This page concerns a binder of 63 residues against the mycothiol-dependent maleylpyruvate isomerase metal-binding domain-containing protein from unclassified Pseudonocardia; the target sequence shown may be one domain of it.

Target sequence: MDGLSLLDAAVELFDNRLSTITASQWTRPTPCEAWTVLDLVEHVVAGHRMAVELLEKGPPASRGEGTTASLREVRRSAQRQRRAFAAAHPASDVDHPAGRITVNEFLVYRAADITVHSWDLARAIELDDQLPEELVEHVLEPYAAWVSTLTVEQMFGPGPSRIPPGTKQNRLLDQLGRRPEPPR

Starting binder sequence: MREMRLRHEGKTYNFVFSPRKDGTVVVYEATVENDEEVSPEELERAIAALEFVAIVKGLFGDD

Computed backbone of the complex, before any changes:
Amino acid sequence: MDGLSLLDAAVELFDNRLSTITASQWTRPTPCEAWTVLDLVEHVVAGHRMAVELLEKGPPASRGEGTTASLREVRRSAQRQRRAFAAAHPASDVDHPAGRITVNEFLVYRAADITVHSWDLARAIELDDQLPEELVEHVLEPYAAWVSTLTVEQMFGPGPSRIPPGTKQNRLLDQLGRRPEPPR
Amino acid sequence: MREMRLRHEGKTYNFVFSPRKDGTVVVYEATVENDEEVSPEELERAIAALEFVAIVKGLFGDD
Repeated sequence: MDGLSLLDAAVELFDNRLSTITASQWTRPTPCEAWTVLDLVEHVVAGHRMAVELLEKGPPASRGEGTTASLREVRRSAQRQRRAFAAAHPASDVDHPAGRITVNEFLVYRAADITVHSWDLARAIELDDQLPEELVEHVLEPYAAWVSTLTVEQMFGPGPSRIPPGTKQNRLLDQLGRRPEPPR
Repeated sequence: MREMRLRHEGKTYNFVFSPRKDGTVVVYEATVENDEEVSPEELERAIAALEFVAIVKGLFGDD
């Protein structure tokens, strides 16, 4: 599966869950502390816009867009992100805040972030939180590995120093700061 | 208050900070290991990296 197909799968996963959100669910808390469902969705839109800015112009430009998240705005920003990735050369460099990476690496990490937030959303609105194995293996795993190179692991709370959860999905989510097995 | 040891651009930083809901951080202390000097611009980029990692890990202020 090529990089754009992984990005498409991640975007589709998030969209499928997003499209089920009811009016009362927008204010529910998520696994990201202090973020409601609305905050989480706004973060995903902001990530799509940041990706376009990094791919097309280097440093971030102004914030001319509205801050209100909507299904239409998520889809529009995702489509702009896809076009920006498709136009960029995969081996070119991107000056990401956490370090210089290639366009191909950035694509995988964007797909991973969207995939993690699809899990956060499923937990917040009580959907099945199972992630597609293709995304777990091809985007979450390399993302968790990359993030682990940025930090000294002993500084985090429940991370890989604990007895790992039983599934690959849950181990990777734990490495990314989630608690995938809390009681409901 | 949270602490993080962060590798960025060949240097290792020890940050004491509080994450905020908007994805930014308030830094109370920042030290660099191995007696290395840091320009204000390098520190700003390291704080941006800290903010990214805090967001990835779901570390948002609950104060």

No laboratory measurements went into this page: the structures and the binding effects are all computed predictions.

The first design carries three mutations, Phe52Lys, Val53Thr and Phe60Met. In the starting binder, Phe52 sits on the helix against the target's His96, Ala98, Tyr143, Trp146 and Leu150. Its neighbour Val53 rests on the target's Leu150 and Thr151, and Phe60, in the loop after the helix, covers the target's Cys32, Glu33 and Trp35. The design is predicted to bind much worse than the starting binder, which stays the running best. The model gives no reliable placement for any of the new side chains. Putting a charged lysine where an aromatic ring met a largely nonpolar patch is a likely contributor, but the three effects can't be separated.

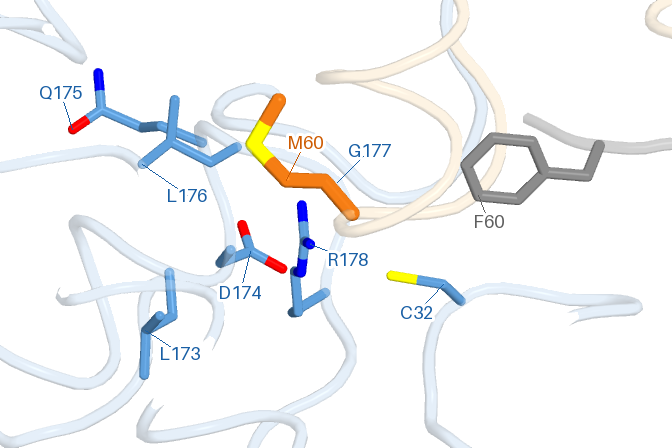
Close-up of Phe60Met laid onto the earlier design's pose, with the old side chain in gray, the new one in orange and target residues including Cys32, Gln175 and Leu176 in blue. Throughout, dashed lines are the polar contacts of just the one model drawn; the text counts only contacts that most of the models share.

The next design has one mutation, Leu6Tyr. Leu6 lies on the binder's first strand and makes only slight contact with the target's Leu150. Predicted binding is reduced, and the running best doesn't change. The tyrosine's position is not modelled with confidence, so the contacts don't explain the drop; a bulkier, more polar side chain may simply suit this spot less well than leucine.

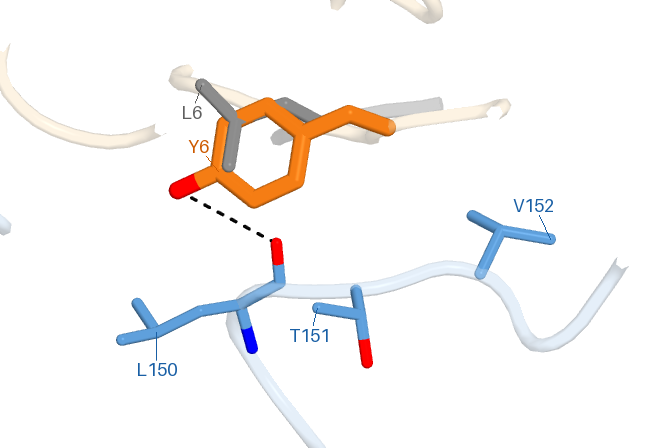
Close-up of Leu6Tyr near the target's Leu150, Thr151 and Val152.

Ile55Val and Lys57Arg come together in the next design. Ile55, on the helix, lightly touches the target's Trp35 and His43. Lys57, near the helix end, uses its side chain to hydrogen-bond to the backbone of the target's Gln175. Predicted binding is essentially unchanged, and the running best is kept. Val55 keeps the same light contacts, while Arg57 loses the hydrogen bond and only brushes the target's Thr151, Gln175, Leu176, Gly177 and Arg178. Both changes preserve the general character of the side chain, nonpolar in one case and positively charged in the other, which may be why so little shifts.

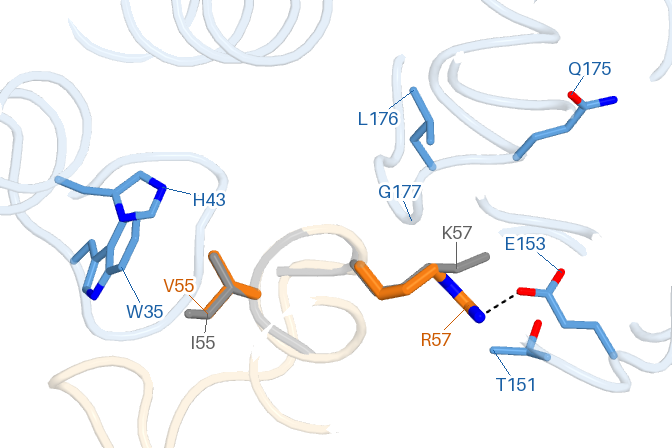
Close-up of Lys57Arg and Ile55Val with the target's Trp35, His43, Gln175 and Leu176 among the residues drawn.

Another design combines Glu3Val, Phe52Leu and Val56Phe. Glu3, on the first strand, has no steady contact with the target. Phe52 fills the patch described above, and Val56, one helical turn further along, packs against the target's Tyr143 and Val147 while its backbone hydrogen-bonds to Arg178. The modelled interaction gets much weaker, so the running best stands. None of the new side chains has a dependable pose. Leucine at 52 is still nonpolar but lacks the aromatic ring, and phenylalanine at 56 is much larger than valine; either could contribute, and the design can't say which.

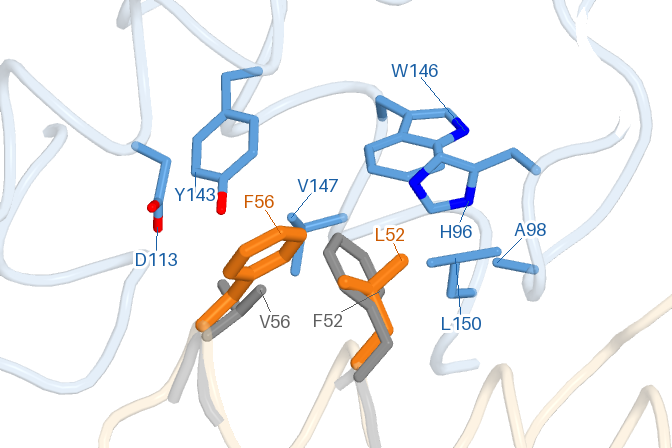
Close-up of Val56Phe and Phe52Leu with the target's His96, Tyr143, Trp146, Val147 and Leu150 among the residues drawn.

Leu6Tyr returns here, paired with Phe60Tyr. Leu6 has its slight contact with the target's Leu150, and Phe60 covers Cys32, Glu33 and Trp35. The pair comes out behind the running best in the prediction. Tyr6 now packs against the target's Leu150 and Thr151, while Tyr60 keeps Cys32 and Trp35 but no longer packs on Glu33. Along the first strand, Arg7 loses its backbone pairing with the target's Leu150, although Arg5 gains one with Glu153 and Glu3 gains contact with Phe156. The larger residue at 6 may disturb how the strand lies, since extra side-chain contact there does not bring better predicted binding.

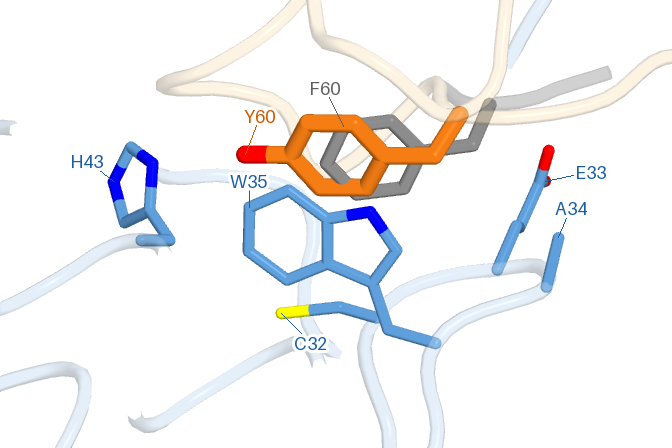
Close-up of Phe60Tyr with the target's Cys32, Glu33, Ala34, Trp35 and His43.

The mutations in the following design are Met4Val, Phe52His and Gly61Leu. Met4, on the first strand, packs against the target's Thr151; Phe52 occupies its usual patch; Gly61, in the end loop, grazes Ala34. The predicted effect is strongly negative, and the running best is retained. The model is unsure where all three new side chains go. Histidine is aromatic but smaller and more polar than phenylalanine, a plausible handicap against this patch, though the other two mutations may share the blame.

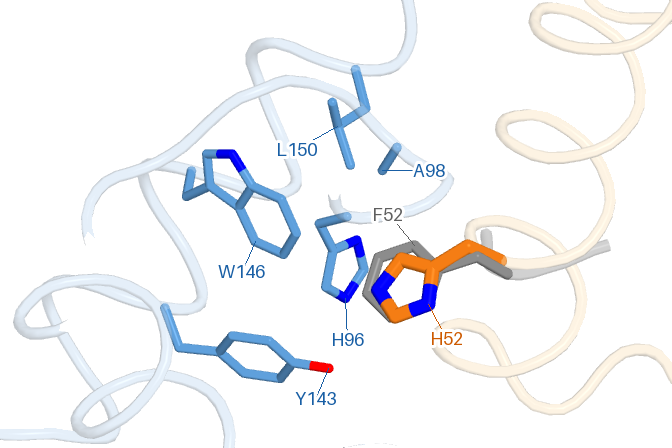
Close-up of Phe52His with the target's His96, Ala98, Tyr143, Trp146 and Leu150.

Ala48Ile and Val56His are both on the helix. Ala48 lightly touches the target's Pro97, and Val56 packs against Tyr143 and Val147, with its backbone bonded to Arg178. With both in place, the design is predicted to bind much worse than the running best, which is unchanged. Neither new residue is placed confidently. Swapping a compact nonpolar valine for a larger, polar histidine is one likely cause; the bulkier residue at 48 is another.

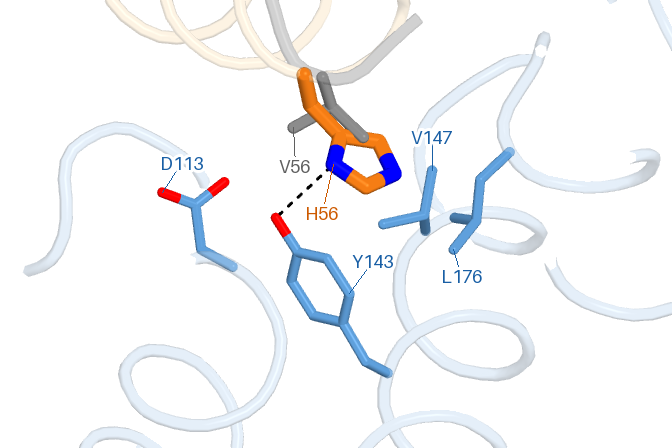
Close-up of Val56His with the target's Asp113, Tyr143, Val147 and Leu176.

Leu6Tyr appears once more, this time with Ala48Val. The old residues make only light contacts, Leu6 with the target's Leu150 and Ala48 with Pro97. Predicted binding is greatly reduced, leaving the running best in place, and the poses of both new side chains are uncertain. Leu6Tyr alone was predicted to cost less than this, so the added bulk at 48 probably does harm of its own.

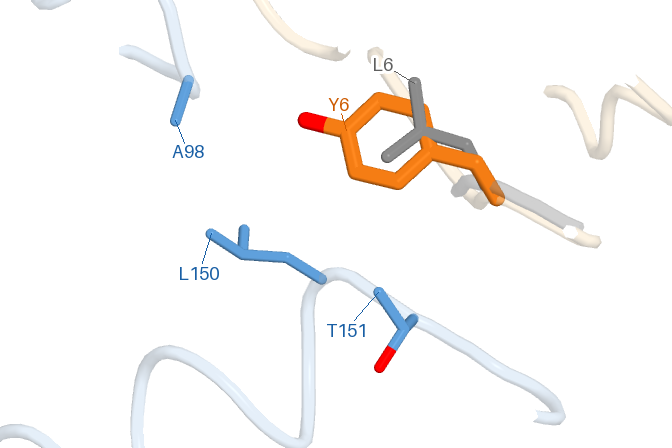
Close-up of Leu6Tyr with the target's Ala98, Leu150 and Thr151.

Leu6Phe tests a different aromatic residue at position 6, where leucine only grazes the target's Leu150. On its own, this mutation is predicted to weaken binding, and the running best holds. Phe6 does pack against the target's Leu150 and Thr151, but the backbone pairing between the binder's Arg7 and Leu150 disappears. As phenylalanine has no hydroxyl group, size looks like a better explanation than polarity for the trouble with aromatics here.

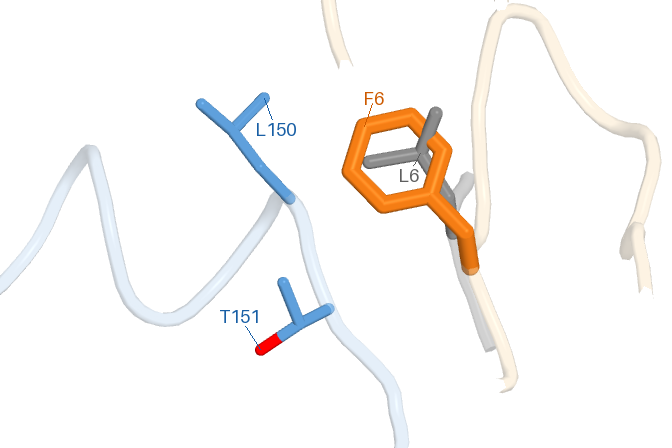
Close-up of Leu6Phe with the target's Leu150 and Thr151.

A single loop mutation comes next, Phe60Val, replacing the ring that lies over the target's Cys32, Glu33 and Trp35. This design is predicted to bind better and becomes the running best. Val60 keeps contact with all of those residues, and its backbone now pairs with that of the target's Ala34. A smaller nonpolar side chain may let the loop sit closer without giving up its packing.

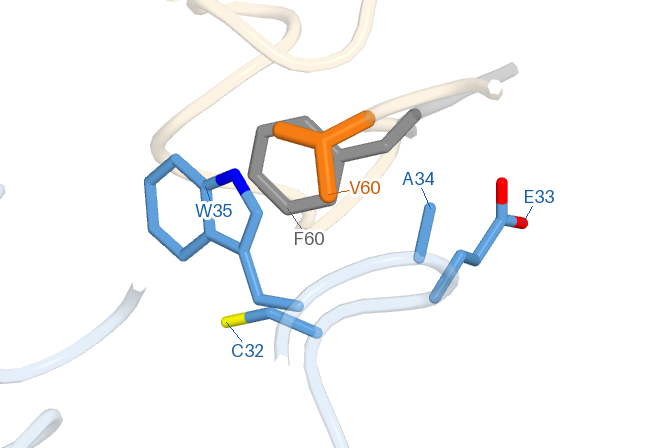
Close-up of Phe60Val with the target's Cys32, Glu33, Ala34 and Trp35.

Building on Val60, the next design adds Thr12Ile, Arg45Asp and Val56Thr. Thr12, on the second strand, has no steady target contact; Arg45, on the helix, just reaches Pro97; Val56 packs against Tyr143 and Val147 and holds Arg178 through its backbone. The modelled interaction gets stronger, and this design takes over as the running best. Ile12 now packs on the target's Val152, Asp45 stays at the edge near Pro97, and Thr56 keeps all of valine's contacts while adding a hydrogen bond to Tyr143. The new nonpolar contact and the new hydrogen bond are both reasonable explanations, but the mutations were not separated.

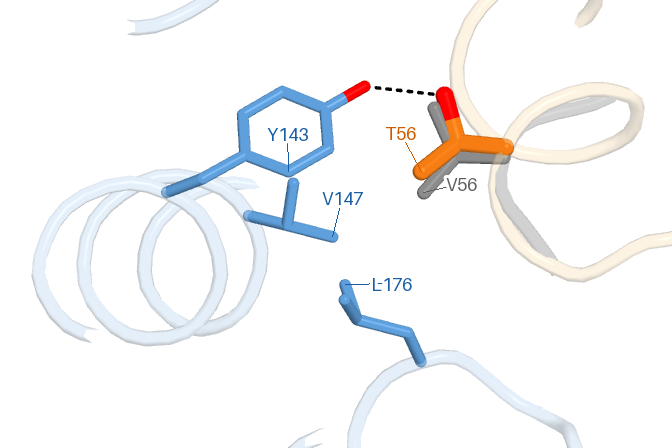
Close-up of Val56Thr with the target's Tyr143, Val147 and Leu176.

Phe52Asp and Leu59Val are made together on that background. Phe52 still packs against the target's His96, Ala98, Tyr143, Trp146 and Leu150, and Leu59, in the loop, lightly touches Glu33. The design falls far behind in the prediction, so the running best remains. Asp52 only skims His96, Pro97 and Ala98, whereas Val59 behaves much as leucine did. The Val60 backbone pairing with Ala34 is lost too, despite some new contacts from the first strand. A small, negatively charged side chain is a poor substitute for a ring on a mostly nonpolar surface, which probably accounts for much of the loss.

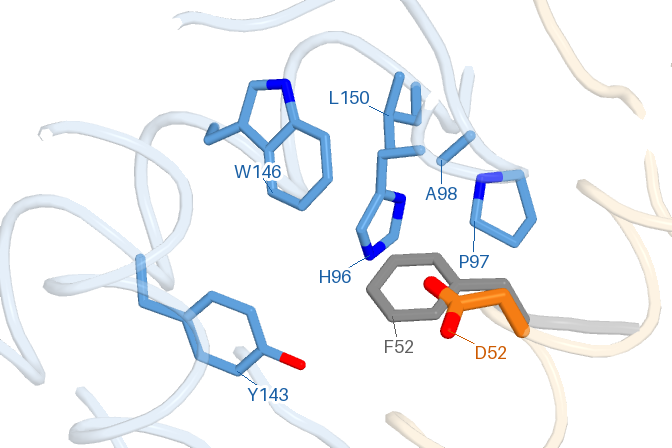
Close-up of Phe52Asp with the target's His96, Pro97, Ala98, Tyr143, Trp146 and Leu150.

Ser18Thr and Lys57Met form the next pair. Ser18, on the second strand, has no steady contact with the target, and Lys57 hydrogen-bonds to the backbone of Gln175. The prediction shows no real difference, and the running best is kept. Thr18 remains without a steady contact; Met57 gives up the hydrogen bond and packs on the target's Phe156 and Leu176 instead. Nonpolar contact may roughly compensate for the lost polar one.

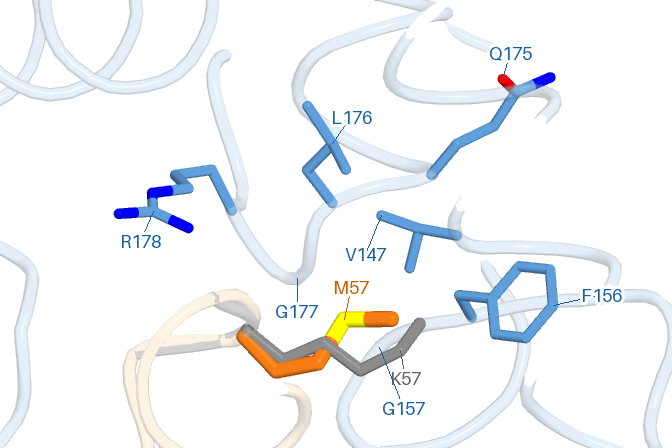
Close-up of Lys57Met with the target's Val147, Phe156, Gln175 and Leu176 among the residues drawn.

Val26Thr and Tyr28Glu lie on the third strand, where neither original residue steadily touches the target. Predicted binding is improved, and the design becomes the running best. Thr26 and Glu28 don't reach the target either, so the interface contacts don't explain the gain. Both mutations make the strand more polar, but how that would help is not shown.

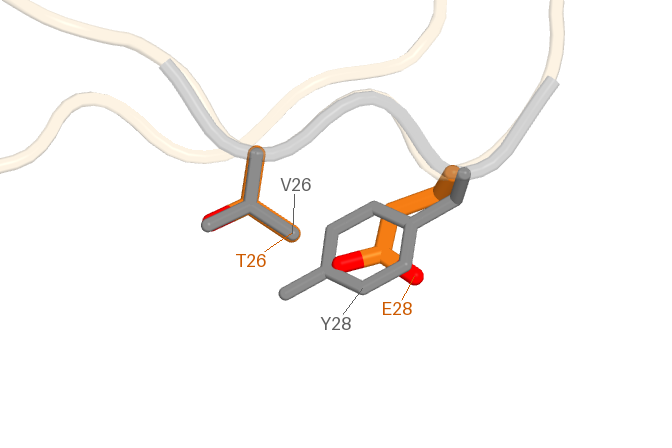
Close-up of Val26Thr and Tyr28Glu, with no target residue near enough to be drawn.

Phe52Ile is made alone, again at the helix position facing the target's His96, Ala98, Tyr143, Trp146 and Leu150. It is predicted to bind far worse than the running best, which is not replaced. Ile52 packs on His96, Pro97 and Ala98 but no longer on Tyr143, Trp146 or Leu150. Nearby, Ala48, Val53 and Ile55 pick up packing on Pro97, Thr151 and Trp35, evidently without compensating. Isoleucine is nonpolar but has no aromatic ring and is smaller, which likely leaves that part of the patch poorly filled.

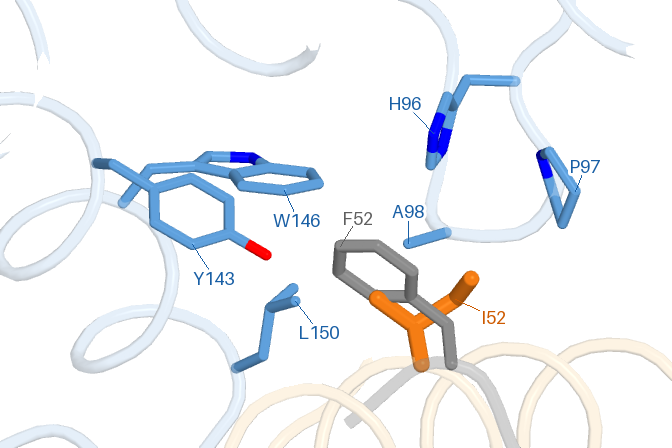
Close-up of Phe52Ile with the target's His96, Pro97, Ala98, Tyr143, Trp146 and Leu150.

The overall best is therefore the design that added Val26Thr and Tyr28Glu to Thr12Ile, Arg45Asp, Val56Thr and Phe60Val. It is predicted to bind far better than the starting binder, with a confidently modelled interface.

Final binder sequence: MREMRLRHEGKIYNFVFSPRKDGTVTVEEATVENDEEVSPEELEDAIAALEFVAITKGLVGDD

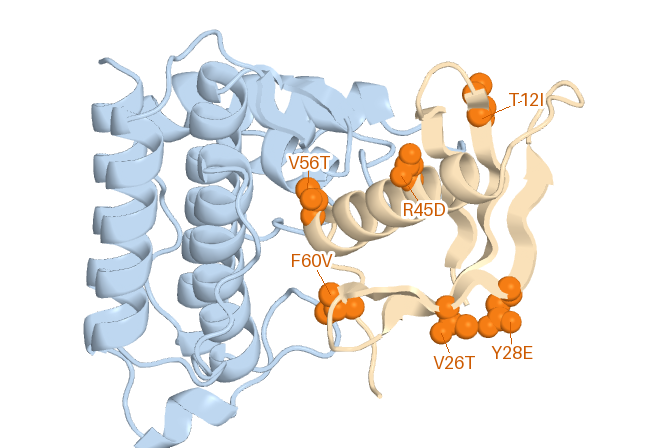
The whole final complex, with the target in pale blue, the binder in pale orange and the side chains that differ from the start as orange spheres.

For this target, the predictions most clearly favor a phenylalanine at binder position 52, filling the patch formed by the target's His96, Ala98, Tyr143, Trp146 and Leu150. Isoleucine alone is predicted to be much worse there, and lysine, leucine, histidine and aspartate all appear in designs that fall far behind. Position 6 favors leucine over the larger tyrosine or phenylalanine. At 60, a compact nonpolar valine does better than phenylalanine beside Cys32, Glu33 and Trp35. At 56, threonine is promising because it combines packing with a hydrogen bond to Tyr143, while phenylalanine and histidine occur only in much weaker combinations; none of these was isolated. Extra bulk at 48 is best avoided, with similar caution. Position 57 is tolerant: lysine, arginine and methionine give similar predictions. Isoleucine at 12 and the polar pair at 26 and 28 belong to improved designs, but their separate effects are unknown. Finally, the binder's Arg2 and Lys21 form salt bridges with the target's Glu33 and Asp39, and its first strand pairs with the target's backbone at Leu150 and Val152. Those residues were never varied, but charge alone argues for keeping positive side chains at 2 and 21.